User: Which surface of bacterial 5-hydroxyisourate hydrolase does this nanobody cover?

Target: MTHLTTHVLDSVCGEPAAGIAVTLAAAATPLAHGATDSDGRLALGPDRLEPGEYSLTFRTGDYFAARGTASFHPSVTVTFTVDDSGRHLHVPLLLSPFAYSTYRGS

Starting nanobody: EVQLVESGGGVVQPGGSLRLSCAASGFTGSVLMMYWYRQAAGIERELIAYIIINGYKEYVDSVKGRFTISRDNSENTMYLQMNSLRAEDTGLYYCARLTITFDDDGYDEKVYRHWGQGTLVTVSS

Co-folded model of the target and the binder:
């Protein structure tokens, strides 16, 4: 079980956003790279991350460009902290051409 | 279970206005998105507007500047203000809502879509 997962939904009709390239980094150093699957999901990185600050960068502009849709953000970067609990983290993204949201489940 | 009930439809002359409401009850989980769709006779249901959890709104080009989606503070009721109505706006208007729940580990989420019954809007000259 990886420490980190994400799920990307396209806001139009709430459908999965497949094929979005995602990079996990610490202090701007890339740690892992992957792409969302057909259900818009990705498990990324090792089973355990050291405590600290990390980022996920989603190549959202490429996703819209492949679909011929004008969009504003070339990418979206979400920063978050990992504490020493070892708890799994889910960092989702709700994506629109000119807006995005991230939210946290507890 | 979530129930969505639309109201406010009716007959109006071209250039007129209507305000639709969508009342939700039985809600569980977190609301992620709210939508308005319409369906003209013989055509597939089409998305016309949405509002997401952070309040961002988007509209299809054919209604931009004429229609406004909004919601009350409780998130129990969503509205569609329709101005400068045209004959091609005639149709059955549905609201829809996406909700999410998370599994015990927070590893995955389940997304649910709920539909209302529809309210009829007729724009006749």
């Amino acid at each position: 079980m990886t420490h980190l997962t994400t799920h990307v939904l396209d806001s139009v009709c709430g459908e999965p956003a497949a094929g979005i390239a995602v990079t996990l980094a610490a202090a701007a150093t890339p740690l892992a790279h992957g792409a969302t699957d057909s259900d818009g999901r990705l498990a990324l990185g090792p089973d355990r991350l050291e405590p600290g600050e990390y980022s996920l960068t989603f190549r959202t502009g490429d996703y819209f460009a492949a679909r011929g849709t004008a969009s504003f953000h070339p990418s979206v970067t979400v920063t978050f902290t990992v504490d020493d609990s070892g708890r799994h983290l889910h960092v989702p993204l709700l994506l629109s051409p000119f807006a995005y949201s991230t939210y946290r489940g507890s | 279970e979530v129930q969505l009930v639309e109201s406010g439809g009716g007959v109006v002359q071209p250039g007129g206005s209507l305000r639709l409401s969508c009342a939700a009850s039985g809600f569980t989980g977190s609301v992620l998105m709210m939508y308005w769709y319409r369906q003209a006779a013989g055509i597939e249901r089409e998305l016309i507007a949405y509002i997401i959890i952070n309040g961002y709104k988007e509209y299809v080009d054919s209604v931009k500047g004429r229609f406004t989606i909004s919601r009350d503070n409780s998130e129990n009721t969503m509205y569609l203000q329709m101005n400068s109505l045209r004959a091609e706006d005639t149709g059955l208007y549905y609201c829809a809502r996406l909700t999410i729940t998370f599994d015990d580990d927070g590893y995955d989420e389940k997304v649910y879509r709920h539909w209302g019954q529809g309210t009829l809007v007729t724009v006749s000259s």

Reply: It covers strands bearing target H7, L9 and L94, and loops bearing target S11, C13 and Y103. Numbering is sequential along each chain, with no antibody scheme. All structures and binding outcomes here are computed, not measured. Each variant is built on the template, the best design so far.

User: Binder L32 rests on target Y103, R113 hydrogen-bonds to the target C13 backbone, and I53 and G106 only graze the surface. Would L32N/I53L/G106A/R113F hold on more firmly?

Reply: No, less firmly, by prediction. No reliable pose emerges, but asparagine may weaken a nonpolar contact, and phenylalanine cannot supply arginine's hydrogen bond.

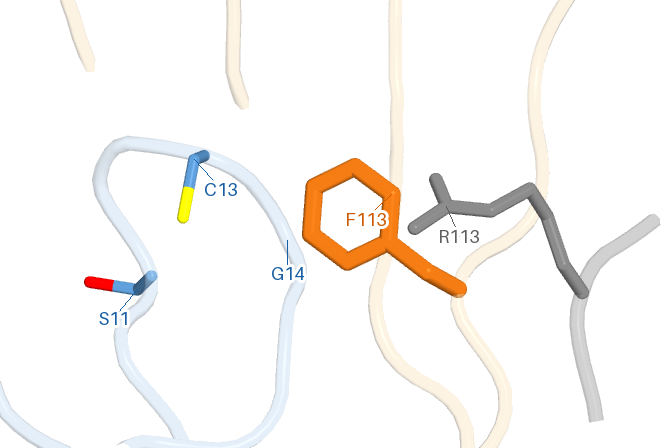
R113F is shown with the old side chain in gray, the new in orange, and target S11, C13 and G14 in blue. In every panel, a dashed line is a polar contact in that particular model; the discussion ignores those that don't recur across predictions.

User: In CDR1, S30 has no stable contact, while M33 lies against target S11 and L94. Does S30L/M33V gain or lose affinity?

Reply: It gains a great deal of predicted affinity and becomes the template. Binder L30 reaches target Y103, and V33 keeps methionine's partners. Added nonpolar cover on the ring may help, as may the more rigid valine; their contributions cannot be separated.

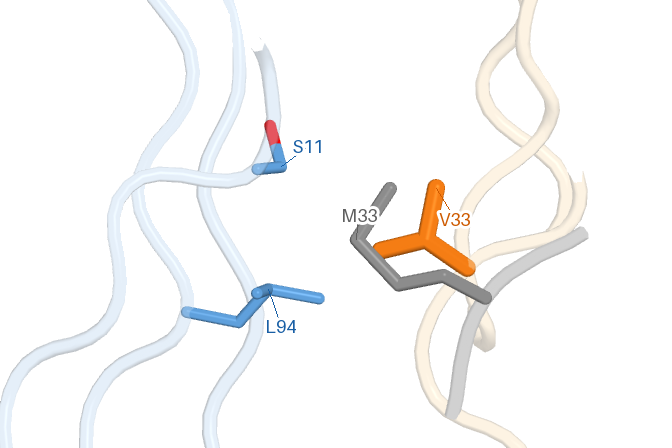
M33V is shown with target S11 and L94.

User: Binder Y35 hydrogen-bonds to the target backbone at S11 and G14, and F102 meets target Y103 and G105. If built, would Y35I/F102Y beat the template?

Reply: Probably not; it is predicted to fall far short, with no dependable pose. Isoleucine lacks tyrosine's hydroxyl and reach, so lost backbone bonds are one plausible cause.

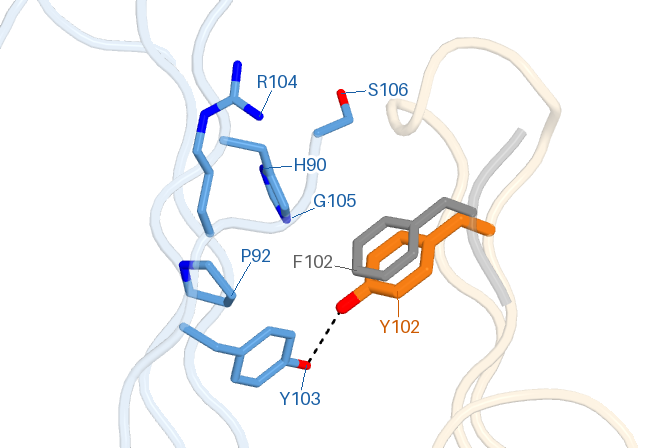
F102Y appears beside target Y103, R104 and G105.

User: Binder L32 touches target Y103, Y56 target A99, Y107 target M1, T5 and H88, and R113 target C13 and G14. Claim: L32Y/Y56W/Y107I/R113I binds better. Agree or disagree?

Reply: Disagree; modelled binding is far worse, and its placement is uncertain. The larger rings may crowd the interface, while isoleucine cannot replace arginine's bonds to the target backbone.

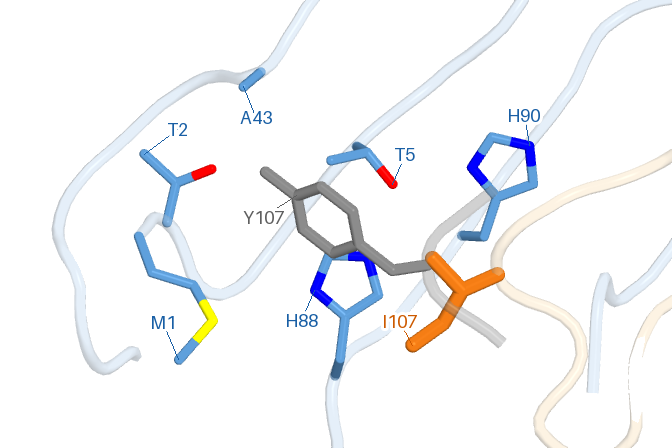
Y107I is shown with target M1, T5 and H88.

User: In CDR3, I100 leans on target Y103, and E109 hydrogen-bonds to target H7, H90 and Y103. Where does I100L/E109H land relative to the template?

Reply: Far below it in the predictions, without a trustworthy pose. Histidine probably cannot reproduce the way glutamate's carboxylate accepts hydrogen bonds, though I100L may contribute.

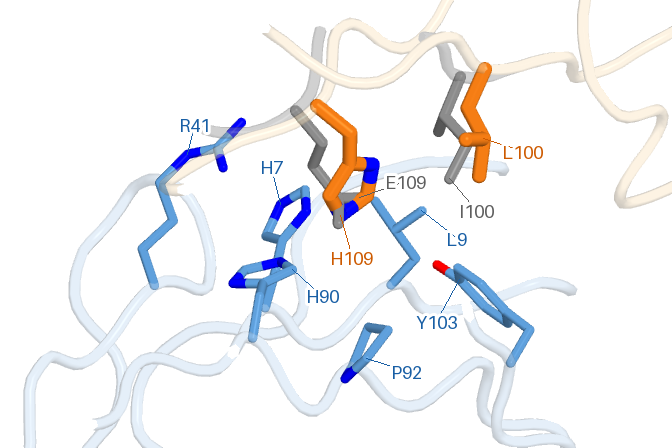
E109H and I100L appear with target H7, R41, H90 and Y103.

User: Binder Y56 contacts target A99, D105 brushes target H88, Y107 covers target M1, T5 and H88, and R113 bonds to target C13 and G14. Tell me whether Y56F/D105S/Y107A/R113K gains or loses affinity.

Reply: It gains predicted affinity and is the new template. F56 spreads over target S96, F98 and A99, and S105 makes no lasting contact. A107 keeps only target H88, and K113 keeps the target C13 backbone bond. Broader packing at position 56 may offset the losses, but no mutation is isolated.

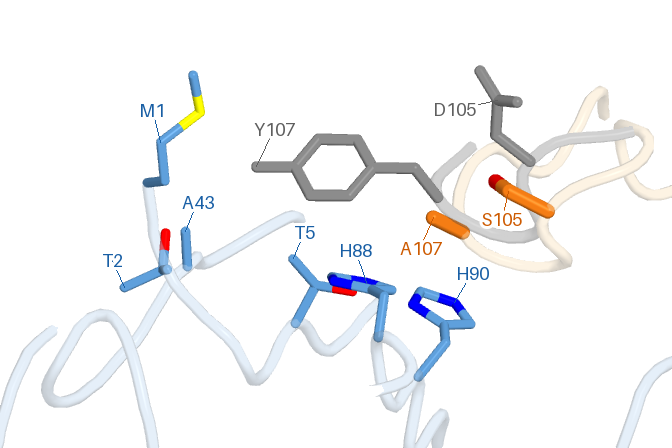
Y107A and D105S are shown with target M1, T5 and H88.

User: Binder I52 sits against target L94, and E109 bonds to target H7 and Y103. Would I52Q/E109Y grip more firmly?

Reply: No, the expected grip is far weaker, and no pose is convincing. Glutamine puts a polar group by a leucine, and tyrosine replaces a carboxylate with a bulky ring; either could hurt.

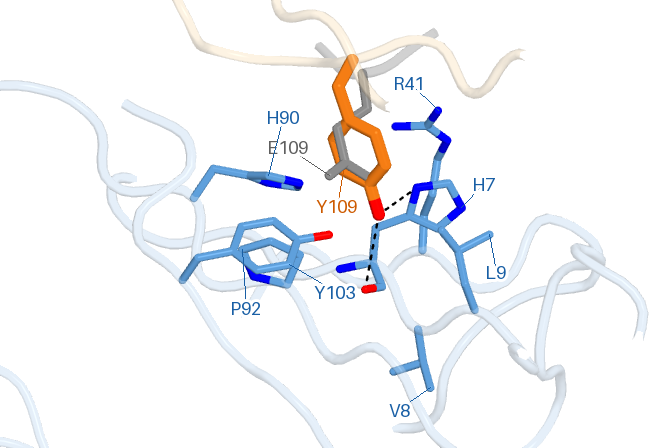
E109Y appears among target H7, R41, H90 and Y103.

User: Binder I53 skims target L94 and S101, while V111 rests on target L9. Does I53L/V111L gain or lose affinity against the template?

Reply: It loses predicted affinity. L53 now meets target Y103 and L111 still meets target L9, so the contacts do not explain the drop.

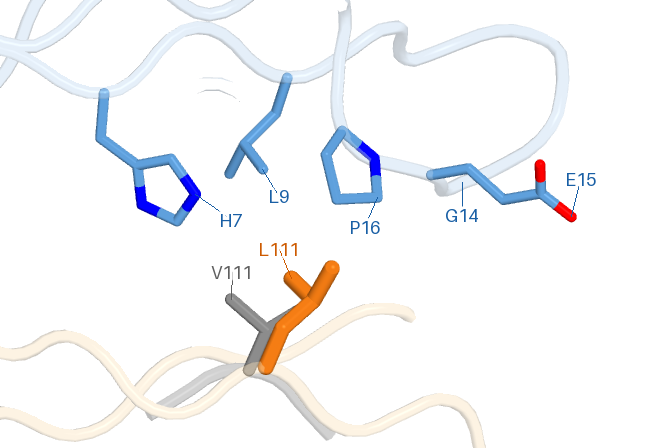
V111L is shown with target H7, L9 and G14.

User: Binder L30 and L32 both touch target Y103, and L32 also reaches target L94. Would L30E/L32M, once made, beat the template?

Reply: Probably not; it falls short in the modelling. M32 keeps both partners, but E30 loses its hold on target Y103. A charged side chain likely suits that aromatic surface less than leucine does.

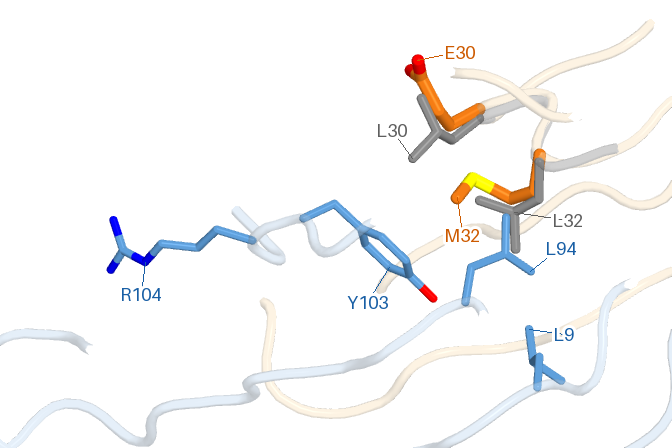
L32M and L30E appear with target L94 and Y103.

User: Binder L32 and I52 share target L94, G106 grazes target H90, and K113 bonds to target C13. I claim L32V/I52S/G106S/K113W is a better binder. Do you agree?

Reply: I disagree; it is predicted to bind far worse, with its pose unresolved. Smaller residues at 32 and 52 may leave target L94 poorly covered, and tryptophan may not fit where lysine does.

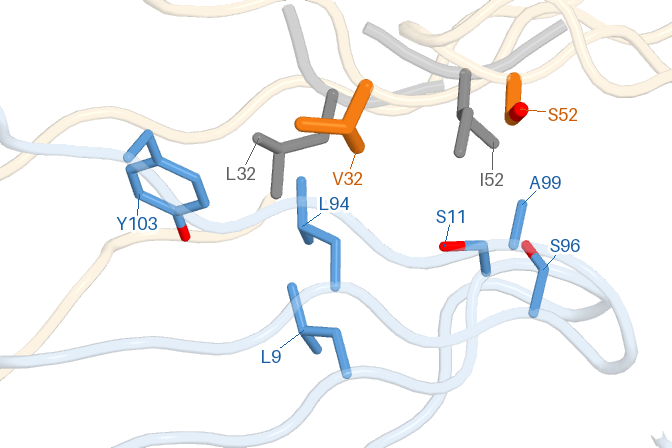
L32V and I52S are shown with target S11, L94 and Y103.

User: Binder F56 lies across target S96, F98 and A99, and K110 has no regular partner. Where does F56Y/K110E land?

Reply: On par in predicted binding, so the template stays. Y56 keeps those partners and E110 remains unengaged, although binder Y50 loses its hydrogen bond to target S96. Either ring seems acceptable at 56.

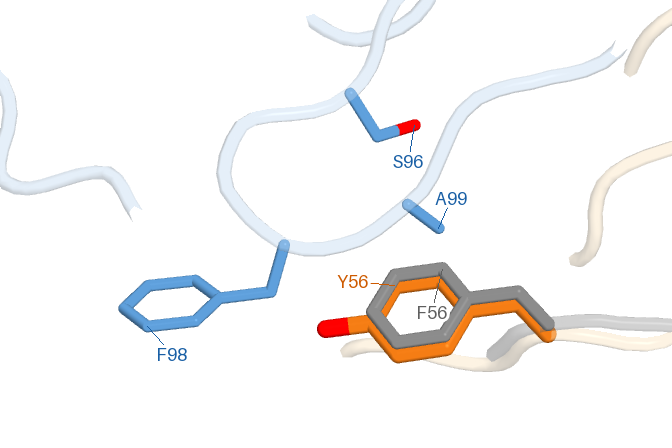
F56Y appears beside target S96, F98 and A99.

User: Binder F56 covers that same patch, and E109 bonds to target H7 and Y103. Tell me whether F56V/E109M gains or loses affinity.

Reply: It loses heavily in computed affinity. V56 reaches only target A99. M109 keeps the packing against target H7 and its own backbone bond to target R41, but the side-chain hydrogen bonds vanish. Both reduced coverage and lost polar pairing probably matter.

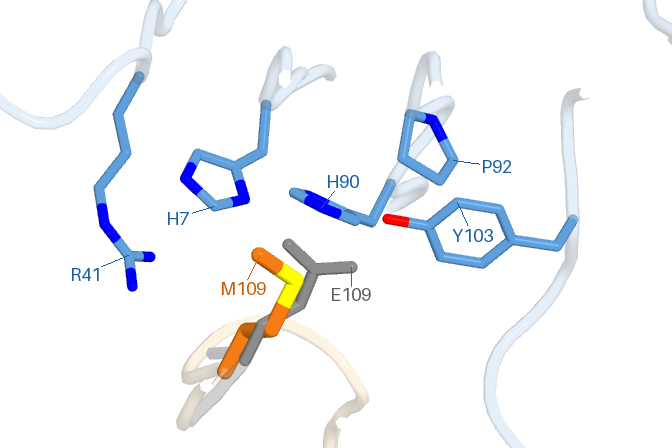
E109M is shown with target H7, R41 and Y103.

User: Binder I100 contacts target Y103, and A107 target H88. Would I100V/A107Y hold the target more firmly?

Reply: Yes, more firmly by prediction, and it becomes the template. V100 and Y107 keep the same partners, so the contacts leave the gain unexplained. Tyrosine may cover the histidine more fully, or valine may fit more neatly.

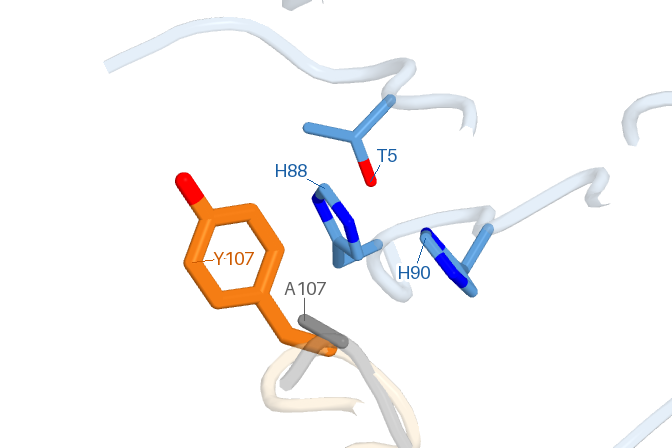
A107Y appears with target T5, H88 and H90.

User: Binder L30 and L32 flank target Y103, I52 meets target L94, and F56 target F98 and A99. Does L30P/L32I/I52L/F56Y gain or lose affinity?

Reply: It suffers a large predicted loss. I32 touches target L94 and Y103, L52 keeps target L94, and Y56 meets target S96 and A99. P30 has no stable contact, and packing against target S11 passes from binder V33 to Y50. Proline may distort CDR1, though the altered branching at 32 and 52 could also matter.

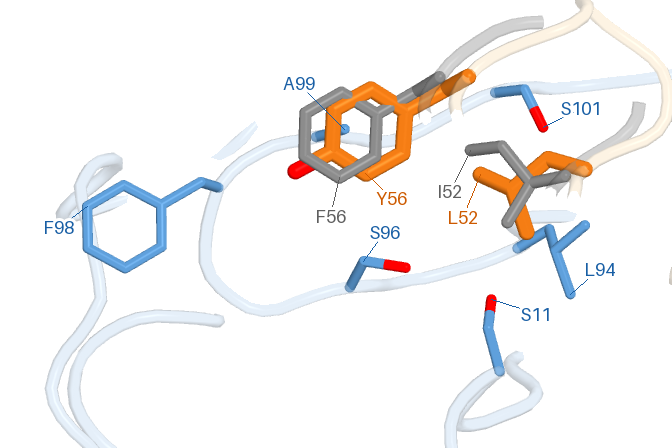
I52L and F56Y are shown with target L94, S96, F98 and A99.

User: Binder Y35 and N54 bond to the target backbone at S11 and Y100 respectively, I52 touches target L94, and D104 has no steady partner. Assuming Y35F/I52Y/N54H/D104E were built, would it beat the template?

Reply: Probably not; it is expected to fall far short, and yields no credible pose. Phenylalanine lacks the bonding hydroxyl, while rings at 52 and 54 may be too bulky.

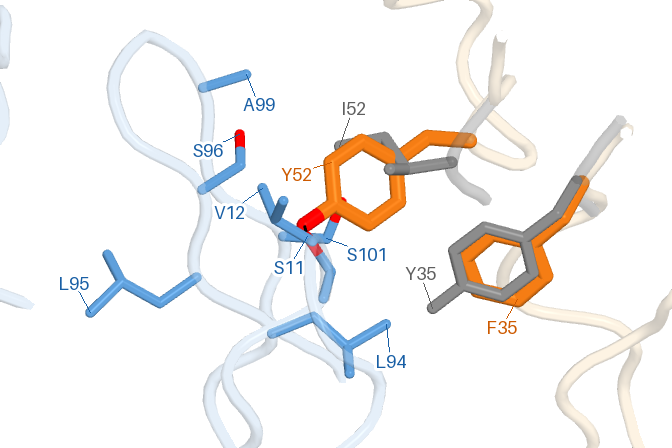
I52Y and Y35F appear with target S11, V12 and L94.

User: Binder Y35 and K113 bond to the target backbone at S11 and C13 respectively. Claim: Y35L/K113Q binds better. Agree or disagree?

Reply: Disagree; computed binding is far worse. L35 only brushes target S11, and Q113 target G14. Binder N54 trades packing against target S101 for a hydrogen bond to it, which apparently cannot make up for the lost backbone bonds.

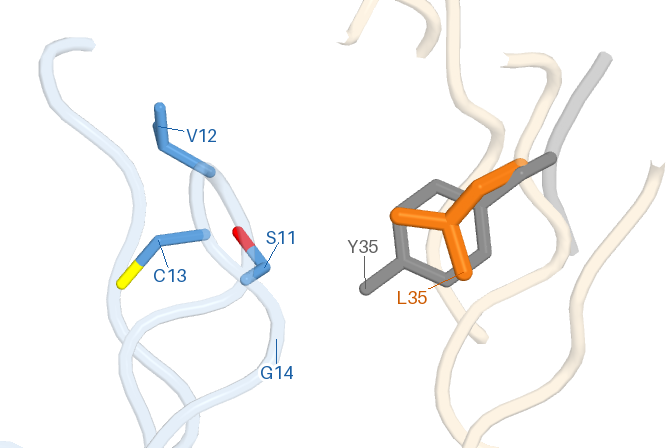
Y35L is shown with target S11, V12, C13 and G14.

User: Binder L32 rests on target Y103, and E109 bonds to target H7, H90 and Y103. Where does L32R/E109K stand against the template?

Reply: Far below it by prediction, with no reliable placement. Lysine reverses the charge and cannot accept those hydrogen bonds, while arginine brings charge into a nonpolar contact. Both plausibly contribute.

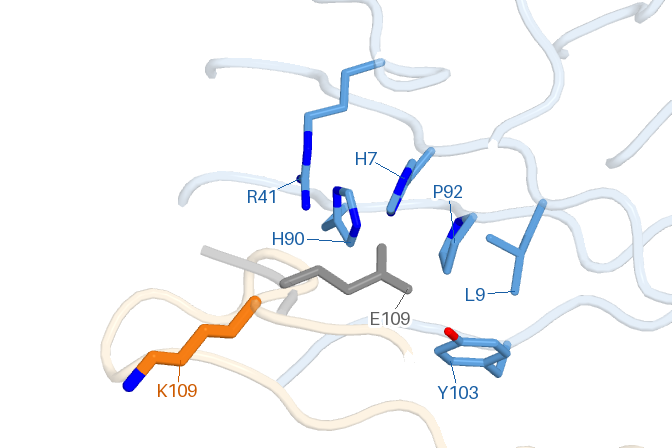
E109K appears among target H7, R41, H90 and Y103.

User: Which design ranks highest overall?

Reply: The one carrying S30L/M33V/Y56F/I100V/D105S/R113K, with position 107 back at tyrosine. Its predicted binding is far better than the start's, and its modelled interface is moderately confident.

Sequence: EVQLVESGGGVVQPGGSLRLSCAASGFTGLVLVMYWYRQAAGIERELIAYIIINGFKEYVDSVKGRFTISRDNSENTMYLQMNSLRAEDTGLYYCARLTVTFDDSGYDEKVYKHWGQGTLVTVSS

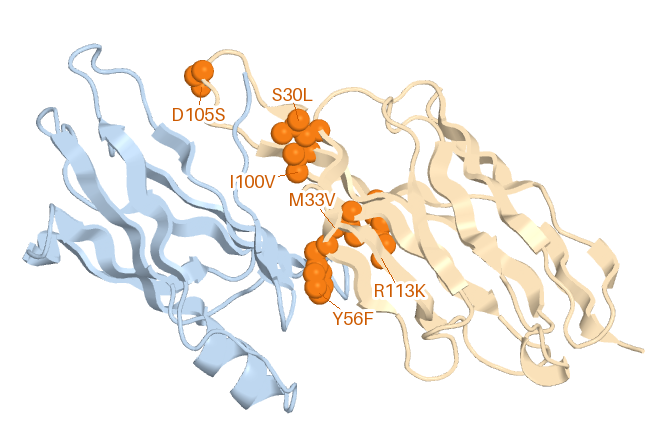
The whole final complex shows the target in pale blue and the binder in pale orange, with side chains that differ from the start as orange spheres.

User: What does this target want from a binder?

Reply: The predictions favor nonpolar cover around target Y103, from binder L30, L32, V100 and F102, and compact aliphatic residues against the target's leucines: V33 and I52 on target L94, and V111 on target L9. Binder position 56 suits phenylalanine or tyrosine near target F98 and A99. Position 107 is less clear, since alanine and tyrosine each appear in an improved variant.

They also favor specific polar partners: glutamate at 109 for target H7, H90 and Y103, tyrosine at 35 for the target S11 backbone, and lysine or arginine at 113 for the target C13 backbone.

They argue against glutamate or proline at 30, and against replacing binder L32, Y35, I52 or E109, even with similar residues. Every variant altering one of those four ranks lower, although each carries other mutations, so the blame on any single position remains an inference.